Substitutions in a minibinder against a PilT domain protein

A phenylalanine on a strand of the target marked the binding site, alongside helices bearing both hydrophobic and charged side chains. The target was the PilT protein domain protein of Thiocapsa marina, possibly a single domain of it, and the binder was an 81-residue helical miniprotein. All structures and outcomes here were computed, and none was checked by experiment.

Target sequence: MKLAYVDACAWITMVEGLDRYQPKVRRALKGLALNNWVFCTSDAVRLEVLIGPLRRKQAPLATAYRAILETNSLLKTPKSIFADALSIAEAERLKAMDAVHIAIAHHYGCGRFVTTDPHFKSLSLLTPLWIDLANTNVSEGPIDEAVGADDAASRSGNPNSSDPG

Starting binder sequence: SFERKINRMKKIISKIKDEGSDSDEELDKIFEKYEKKADEEDEDEDEEAVLFQLLFLDIFEYARKNLGSPEAFQFLFQLSN

The predicted pose of the binder on its target:
């Protein structure tokens, strides 16, 4: 059975993301399913997807994430999780929670790690499936491009970097 | 089974639409697509799990697009129940 570990950011994008980004995640997940991959979650994903909605008291969102967690395969957290994550964080140069995700996925032999975060592109322990949200797939062009008369915003220089932050 | 999961989804969506007073051609096509695929497969458990994932993604997108976000979240809640 081919297991695909789906990172919290991918679920969050599918559920809460802008209408332009949601289809990118949905399409990537459909592609995996069509190639016989089964989606996996974990308590680490649970922690990351629920914290925001619960703090903001957004019960419908929290319910949606609980449903996703309950309808997909839940990988049990290994007893050795913190030791494993520490070794992986050092070897792969990952932040602590990212290393926990990778440690769980690696322990269960997940063949894909699905993420919208480009920091996972260089993983060596797992095969990342990076979902590139920046490509809007339409000719709307770069976001920093001004509409209409944008001659002053053509970036011919920064003569007035006068805004203190 | 896969057929039981489909029937549960149909029941949940019908409740969320509140009266099921009208047929929904797009929704019916989504369910028919996966019912047909399930009949064509030799229906081992791994293939059914994959078909359920595809159905889930299509139905969630349908619900969000056609019913709105609160109703789509309610669908997911009732599906997990």
């Amino acid at each position: 059975m081919k297991l695909a570990y789906v990172d919290a950011c991918a679920w969050i994008t599918m559920v809460e993301g802008l209408d332009r980004y949601q289809p990118k995640v949905r399409r990537a997940l459909k592609g995996l399913a069509l190639n016989n991959w089964v989606f996996c979650t974990s308590d680490a994903v649970r922690l990351e997807v629920l914290i925001g909605p619960l703090r903001r008291k957004q019960a419908p969102l929290a319910t949606a994430y609980r449903a996703i967690l309950e309808t997909n395969s839940l990988l049990k957290t290994p007893k050795s999780i913190f030791a494993d994550a520490l070794s992986i964080a050092e070897a792969e140069r990952l932040k602590a929670m990212d290393a926990v995700h990778i440690a769980i996925a690696h322990h269960y032999g997940c063949g894909r790690f699905v993420t919208t975060d480009p920091h996972f592109k260089s993983l060596s322990l797992l095969t990342p499936l990076w979902i590139d949200l920046a490509n809007t797939n339409v000719s709307e062009g770069p976001i920093d491009e001004a509409v209409g008369a944008d001659d002053a915003a053509s970036r011919s220089g920064n003569p007035n970097s006068s805004d203190p932050g | 089974s896969f057929e039981r999961k489909i029937n549960r989804m149909k029941k949940i969506i019908s409740k969320i639409k509140d009266e099921g007073s009208d047929s929904d051609e797009e929704l019916d096509k989504i369910f028919e697509k996966y019912e047909k695929k399930a009949d064509e497969e030799d229906e081992d458990e791994d293939e059914e799990a994959v078909l359920f994932q595809l159905l889930f993604l299509d139905i969630f997108e349908y619900a969000r697009k056609n019913l709105g976000s609160p109703e789509a979240f309610q669908f997911l809640f009732q599906l997990s129940n």

The starting binder met the target mainly through its third and fourth helices. Each variant was compared with the parent sequence, meaning the best design up to that point. Substituted residues always belong to the binder.

1. This variant changed Asp46 to Glu, Leu57 to Tyr and Arg64 to Met. Asp46 had rested on the target's Met1, Leu57 had lain against its Met14, Leu29, Lys30 and Phe39, and Arg64 had formed a salt bridge to its Asp19 and a hydrogen bond to its Gln22. With these substitutions, the predicted hold on the target loosened greatly, and the parent sequence stayed. No reliable complex emerged. Tyrosine may have crowded the hydrophobic patch, and methionine could not supply arginine's charge, but the effects could not be separated.

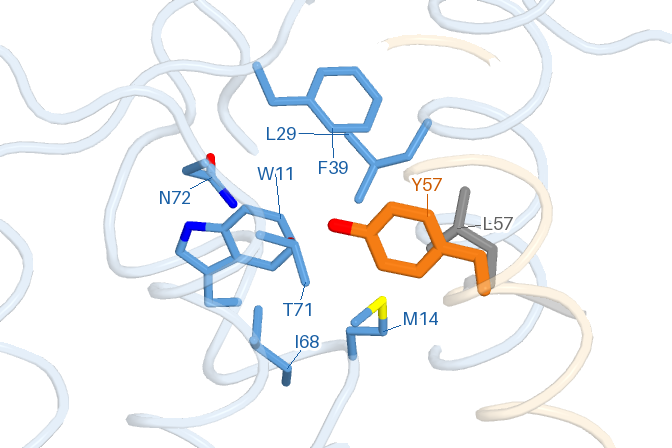
Leu57 to Tyr near the target's Met14, Leu29 and Phe39, with the old side chain gray, the new one orange and target residues blue. Only one of the repeated predictions is pictured each time, with dashes for its possible hydrogen bonds; a bond that most other predictions lack is treated as absent in the text.

2. Leu54 had touched the target's Lys30, Ala33 and Leu34, Glu61 had paired with its Arg26, and Phe77 had leaned on its Thr63. The change was Leu54 to Ile, Glu61 to Val and Phe77 to Leu. The computed effect was a looser hold, and the variant was dropped. Ile54 kept the same neighbors and Leu77 reached the target's Thr63, Arg66 and Ala67, but Val61 only grazed Met14 and Arg26. The binder's Asp58 picked up a salt bridge to Arg26, while its Phe73 left the target's Val15 and Leu61. The missing glutamate and the thinner packing were both plausible costs.

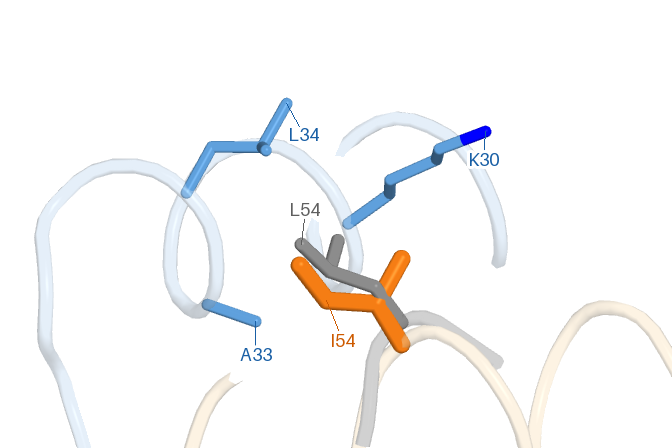
Leu54 to Ile beside the target's Lys30, Ala33 and Leu34.

3. The single substitution Phe77 to Val replaced the fourth-helix ring that lay on the target's Thr63. For this variant, the model expected binding to rise, and it became the parent sequence. Val77 only brushed the target's Pro60 and Thr63, but the binder's Phe52 now met the target's Thr71, and its Phe56 met Met14. A smaller side chain probably let the binder settle so that these third-helix rings could engage.

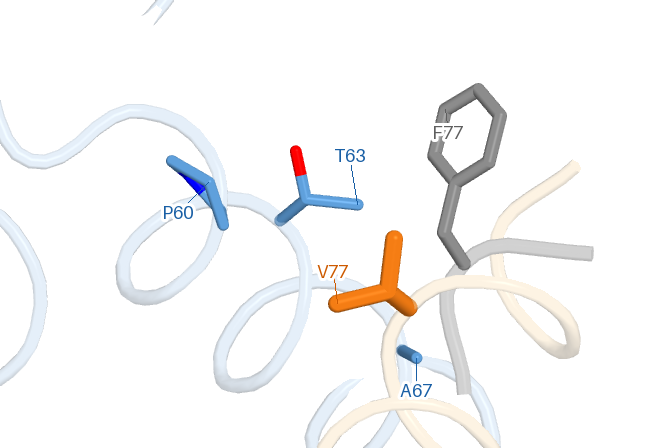
Phe77 to Val near the target's Pro60, Thr63 and Ala67.

4. Asp22 to Lys reversed a charge in a binder loop that had no lasting contact with the target. The result was a worse binder by prediction, and the substitution was not kept. Lys22 found no steady partner either, yet the binder shifted on the target. The contacts did not explain the loss.

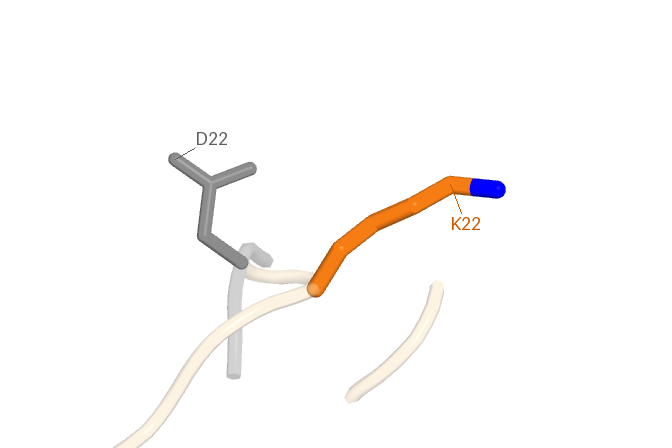
Asp22 to Lys, with the old binder overlaid on the new placement and no target residue near enough to draw.

5. This variant changed Asp46 to Val, Leu57 to Trp and Val77 to Leu. Asp46 had touched the target's Met1, Leu57 had sat among its Arg26, Leu29, Lys30 and Phe39, and Val77 had skimmed its Pro60 and Thr63. With these substitutions, the modelled hold loosened sharply, so the parent sequence stood. The binder could not be placed with confidence. Tryptophan may have been too bulky for the space leucine filled, although the other substitutions could also have contributed.

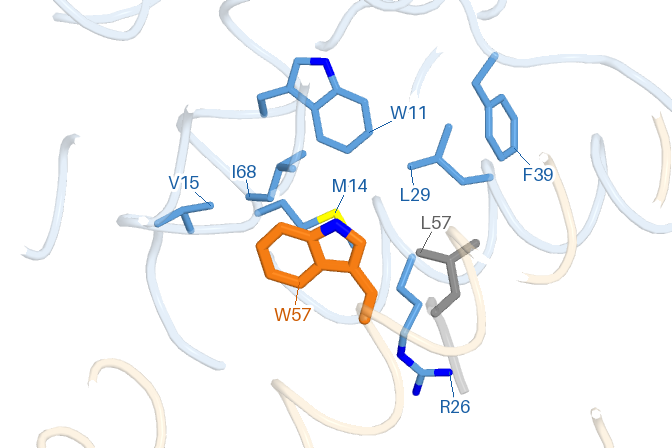
Leu57 to Trp among the target's Trp11, Met14, Leu29 and Phe39.

6. Gln53 had hydrogen-bonded to the backbone of the target's Trp37 and Phe39, Leu57 had occupied the patch by its Leu29 and Phe39, and Phe73 had covered its Pro60, Leu61 and Ala64. The change was Gln53 to Val, Leu57 to Glu and Phe73 to Tyr. The predicted hold was far looser, and the variant was set aside. No dependable complex was obtained. Valine has no side-chain group for hydrogen bonding, while glutamate and tyrosine brought polar groups to hydrophobic surfaces, so any of the three could have been responsible.

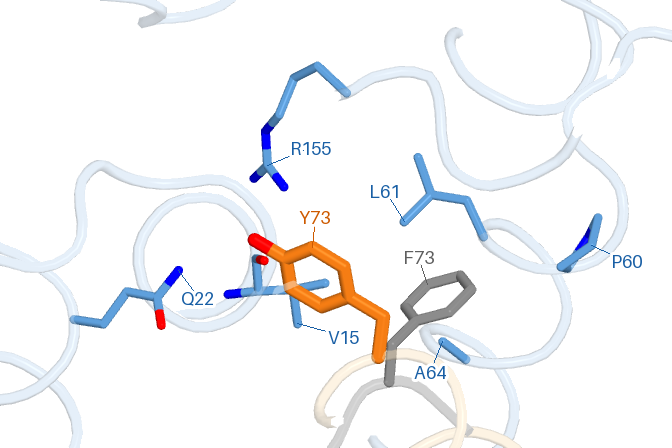
Phe73 to Tyr, overlaid on the earlier design's placement, near the target's Val15, Pro60, Leu61 and Ala64.

7. Gln53 to Val was combined with Arg64 to Tyr. The glutamine had bonded to the target's strand backbone, and the arginine to its Asp19 and Gln22. For this pair, the model expected binding to fall steeply, and neither was retained. Val53 still touched the target's Phe39 but made no backbone hydrogen bonds, and Tyr64 offered Asp19 a hydrogen bond in place of the salt bridge. The binder's Leu57 also lost the target's Phe39, and its Phe60 lost Met14. Weakening both polar anchors probably unseated the hydrophobic residues between them.

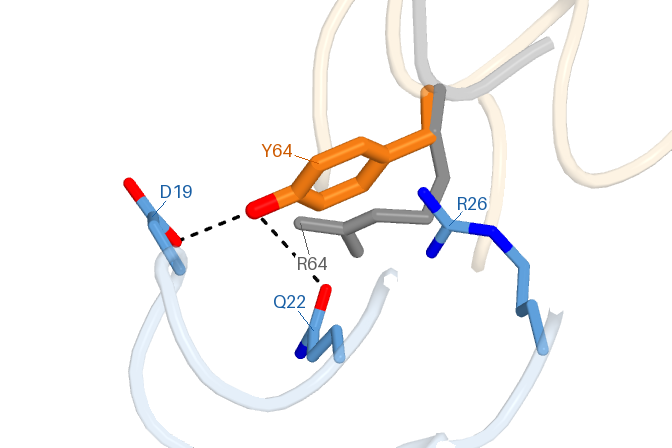
Arg64 to Tyr beside the target's Asp19, Gln22 and Arg26.

8. This variant changed Val50 to Ala, Glu61 to Leu and Leu79 to Ile. Val50 had rested on the target's Ala33 and Asn36, Glu61 had paired with its Arg26, and Leu79 had only just reached its Ala67. The outcome was a much worse binder in the calculation, and the parent sequence remained. No trustworthy arrangement was found. Reduced packing at position 50 and a hydrophobic side chain facing a basic surface at 61 were possible causes.

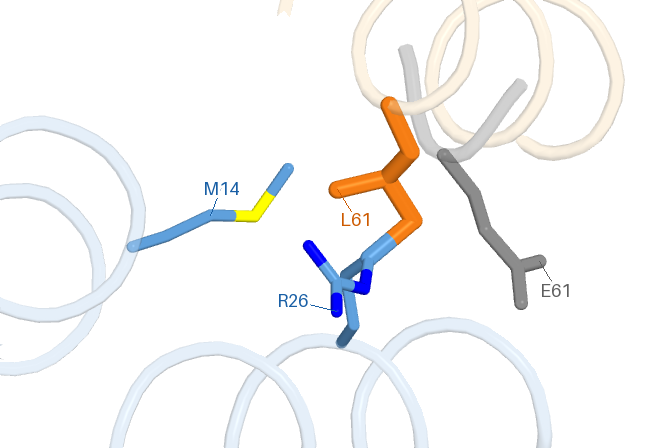
Glu61 to Leu near the target's Met14 and Arg26.

9. Lys5 to Arg, Glu26 to Gln and Lys65 to Asp altered the binder's first, second and third helices, at positions without steady target contact. With these substitutions, the predicted hold tightened, and all three were carried forward. Arg5 and Gln26 stayed clear of the target, while Asp65 lightly touched its Arg26. That arginine gained packing from the binder's Phe60 but lost its salt bridge to Glu61, and the binder's Lys33 no longer sat near the target's like-charged Lys30. An acid at 65 plausibly suited this basic surface better than lysine, though it was never tested alone.

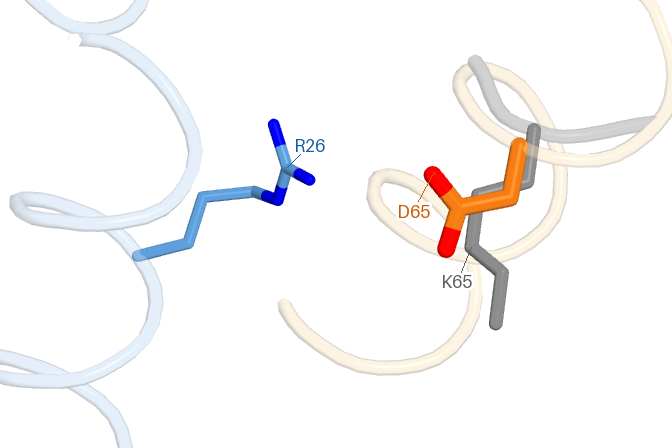
Lys65 to Asp near the target's Arg26.

10. Leu54 had lain on the target's Ala33 and Leu34, Phe60 on its Met14 and Arg26, and Glu61 against its Arg26. The change was Leu54 to Phe, Phe60 to Trp and Glu61 to Arg. The computed hold was much looser, and the variant was discarded. The model gave no credible complex. The larger rings may not have fitted, and arginine would have added positive charge near the target's Arg26 and Lys30.

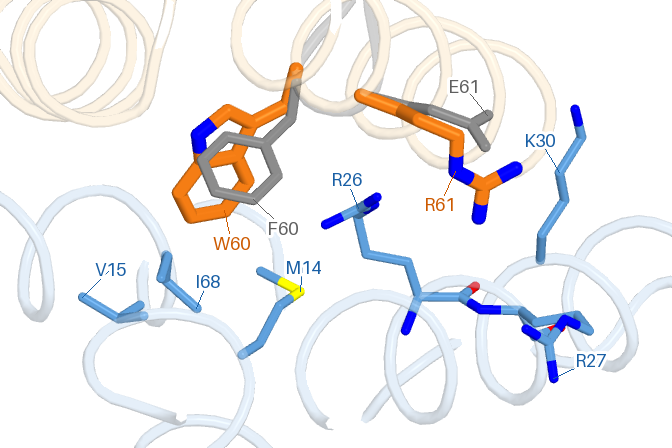
Phe60 to Trp and Glu61 to Arg, overlaid on the earlier design's placement, near the target's Met14, Arg26 and Lys30.

11. This variant changed Ile59 to Val and Ser80 to Gly. Ile59 had no regular target partner, and Ser80, near the binder's C terminus, had touched the target's Ala67. For this pair, the model expected binding to rise, and the variant became the parent sequence. Val59 remained out of contact, and Gly80 made only glancing contact with the target's Thr63 and Ala67. Less bulk might have eased the fit, but the contacts offered no clear explanation.

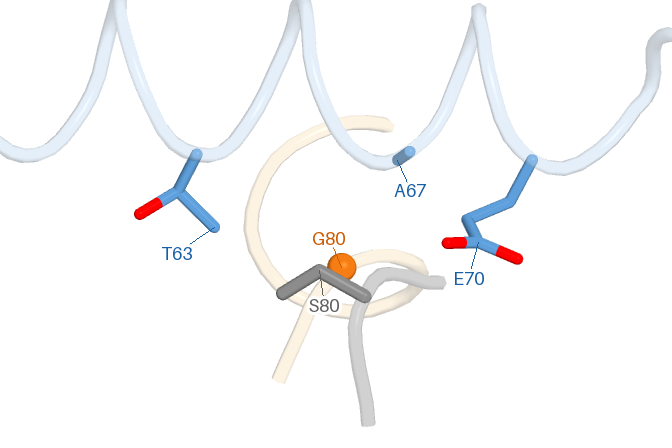
Ser80 to Gly near the target's Thr63, Ala67 and Glu70.

12. Val50 to Ile enlarged the side chain that lay on the target's Ala33 and Asn36. There was essentially no change in predicted binding, and valine was kept. Ile50 touched the target's Asn36 and Val38 instead, and the binder's Leu76 lost the target's Val15. The position apparently accepted either branched hydrophobic residue, with one contact traded for another.

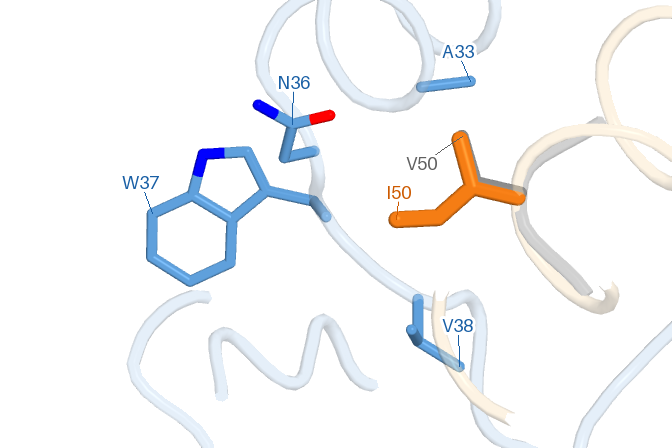
Val50 to Ile beside the target's Ala33, Asn36, Trp37 and Val38.

13. Ala49 to Lys was combined with Tyr62 to Val. Ala49 had grazed the target's Val38, and Tyr62 had no steady contact. With these substitutions, the modelled hold loosened greatly, and both were rejected. Lys49 pressed against Val38, while Val62 stayed off the target. The binder's Glu61 regained a salt bridge to the target's Arg26, but its Phe56 left Met14 and its Phe60 left Arg26. The long lysine may have displaced the helix, or losing tyrosine may have disturbed the binder's own fold.

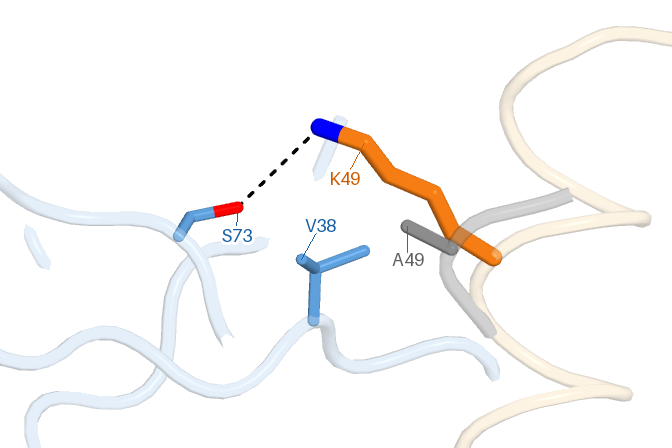
Ala49 to Lys near the target's Val38 and Ser73.

14. Phe52 had touched the target's Thr71, Leu57 had met its Leu29, Lys30 and Phe39, and Glu61 had by now formed a salt bridge with its Lys30. The change was Phe52 to Tyr, Leu57 to Tyr and Glu61 to Gln. The predicted hold was far looser, so the parent sequence stayed. Tyr52 kept its partner, Tyr57 met the target's Trp11, Leu29 and Phe39, and Gln61 hydrogen-bonded to its Arg26. The salt bridge at 61 disappeared, as did one between the binder's Asp65 and that arginine. The binder's Phe56 and Leu76 also left the target's Met14 and Val15, respectively. Crowding at 57 and weaker charge pairing were likely contributors.

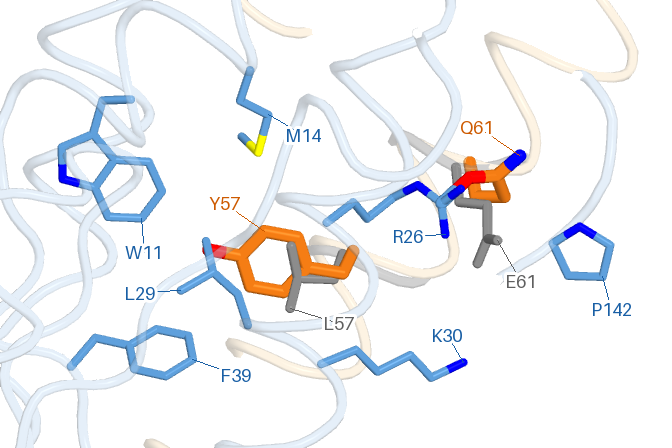
Leu57 to Tyr and Glu61 to Gln among the target's Trp11, Arg26, Leu29, Lys30 and Phe39.

15. This variant changed Val50 to Gly, Leu57 to Phe and Asp58 to Lys. Val50 had rested on the target's Ala33 and Asn36, Leu57 on its Leu29, Lys30 and Phe39, and Asp58 had paired with its Lys30. For these substitutions, the model expected binding to fall sharply, and none was kept. Phe57 reached the target's Trp11, Met14, Leu29 and Phe39, but Gly50 and Lys58 had no steady partners. The binder's Gln53 swapped its backbone bond to the target's Trp37 for one to Thr71, and its Phe56 and Leu76 again lost Met14 and Val15. The ring may have shifted the binder, compounding the lost packing and salt bridge.

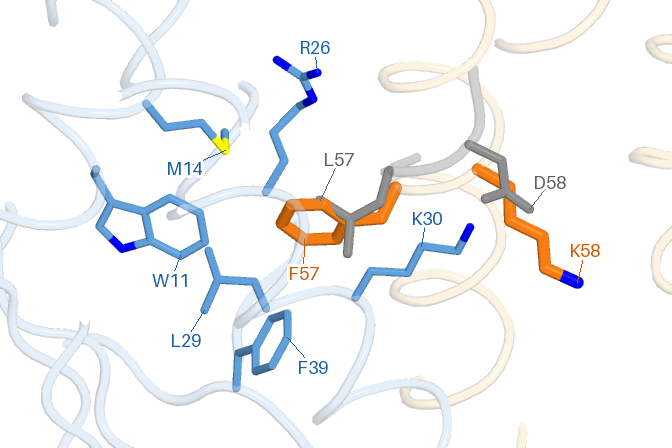
Leu57 to Phe and Asp58 to Lys among the target's Trp11, Met14, Leu29, Lys30 and Phe39.

The best design was variant 11, which carried Lys5 to Arg, Glu26 to Gln, Ile59 to Val, Lys65 to Asp, Phe77 to Val and Ser80 to Gly. It was predicted to bind far better than the starting binder, with a confidently modelled interface.

Final binder sequence: SFERRINRMKKIISKIKDEGSDSDEQLDKIFEKYEKKADEEDEDEDEEAVLFQLLFLDVFEYARDNLGSPEAFQFLVQLGN

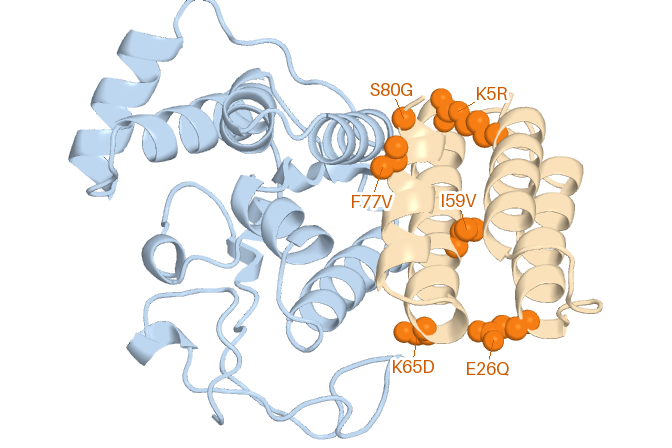
The final complex, with the target pale blue, the binder pale orange and side chains differing from the start as orange spheres.

The predictions favored a third helix with a hydrophobic middle and polar anchors on either side. The binder's Leu57 sat against the target's Leu29 and Phe39, flanked by Leu54, the rings of Phe52, Phe56 and Phe60, and valine or isoleucine at 50. Its Gln53 bonded to the target's strand backbone, its Arg64 paired with the target's Asp19, and its acids at 58, 61 and 65 faced the target's Lys30 and Arg26. On the fourth helix, the predictions favored Phe73 and Leu76 over the hydrophobic surface around the target's Ala64, with valine rather than phenylalanine at 77. They disfavored variants with an aromatic or acidic residue at 57, a very small one at 50 or lysine at 49, and those that removed Gln53, Arg64 or the acids at 58 and 61. Each of these came with other substitutions, so its individual cost remained uncertain.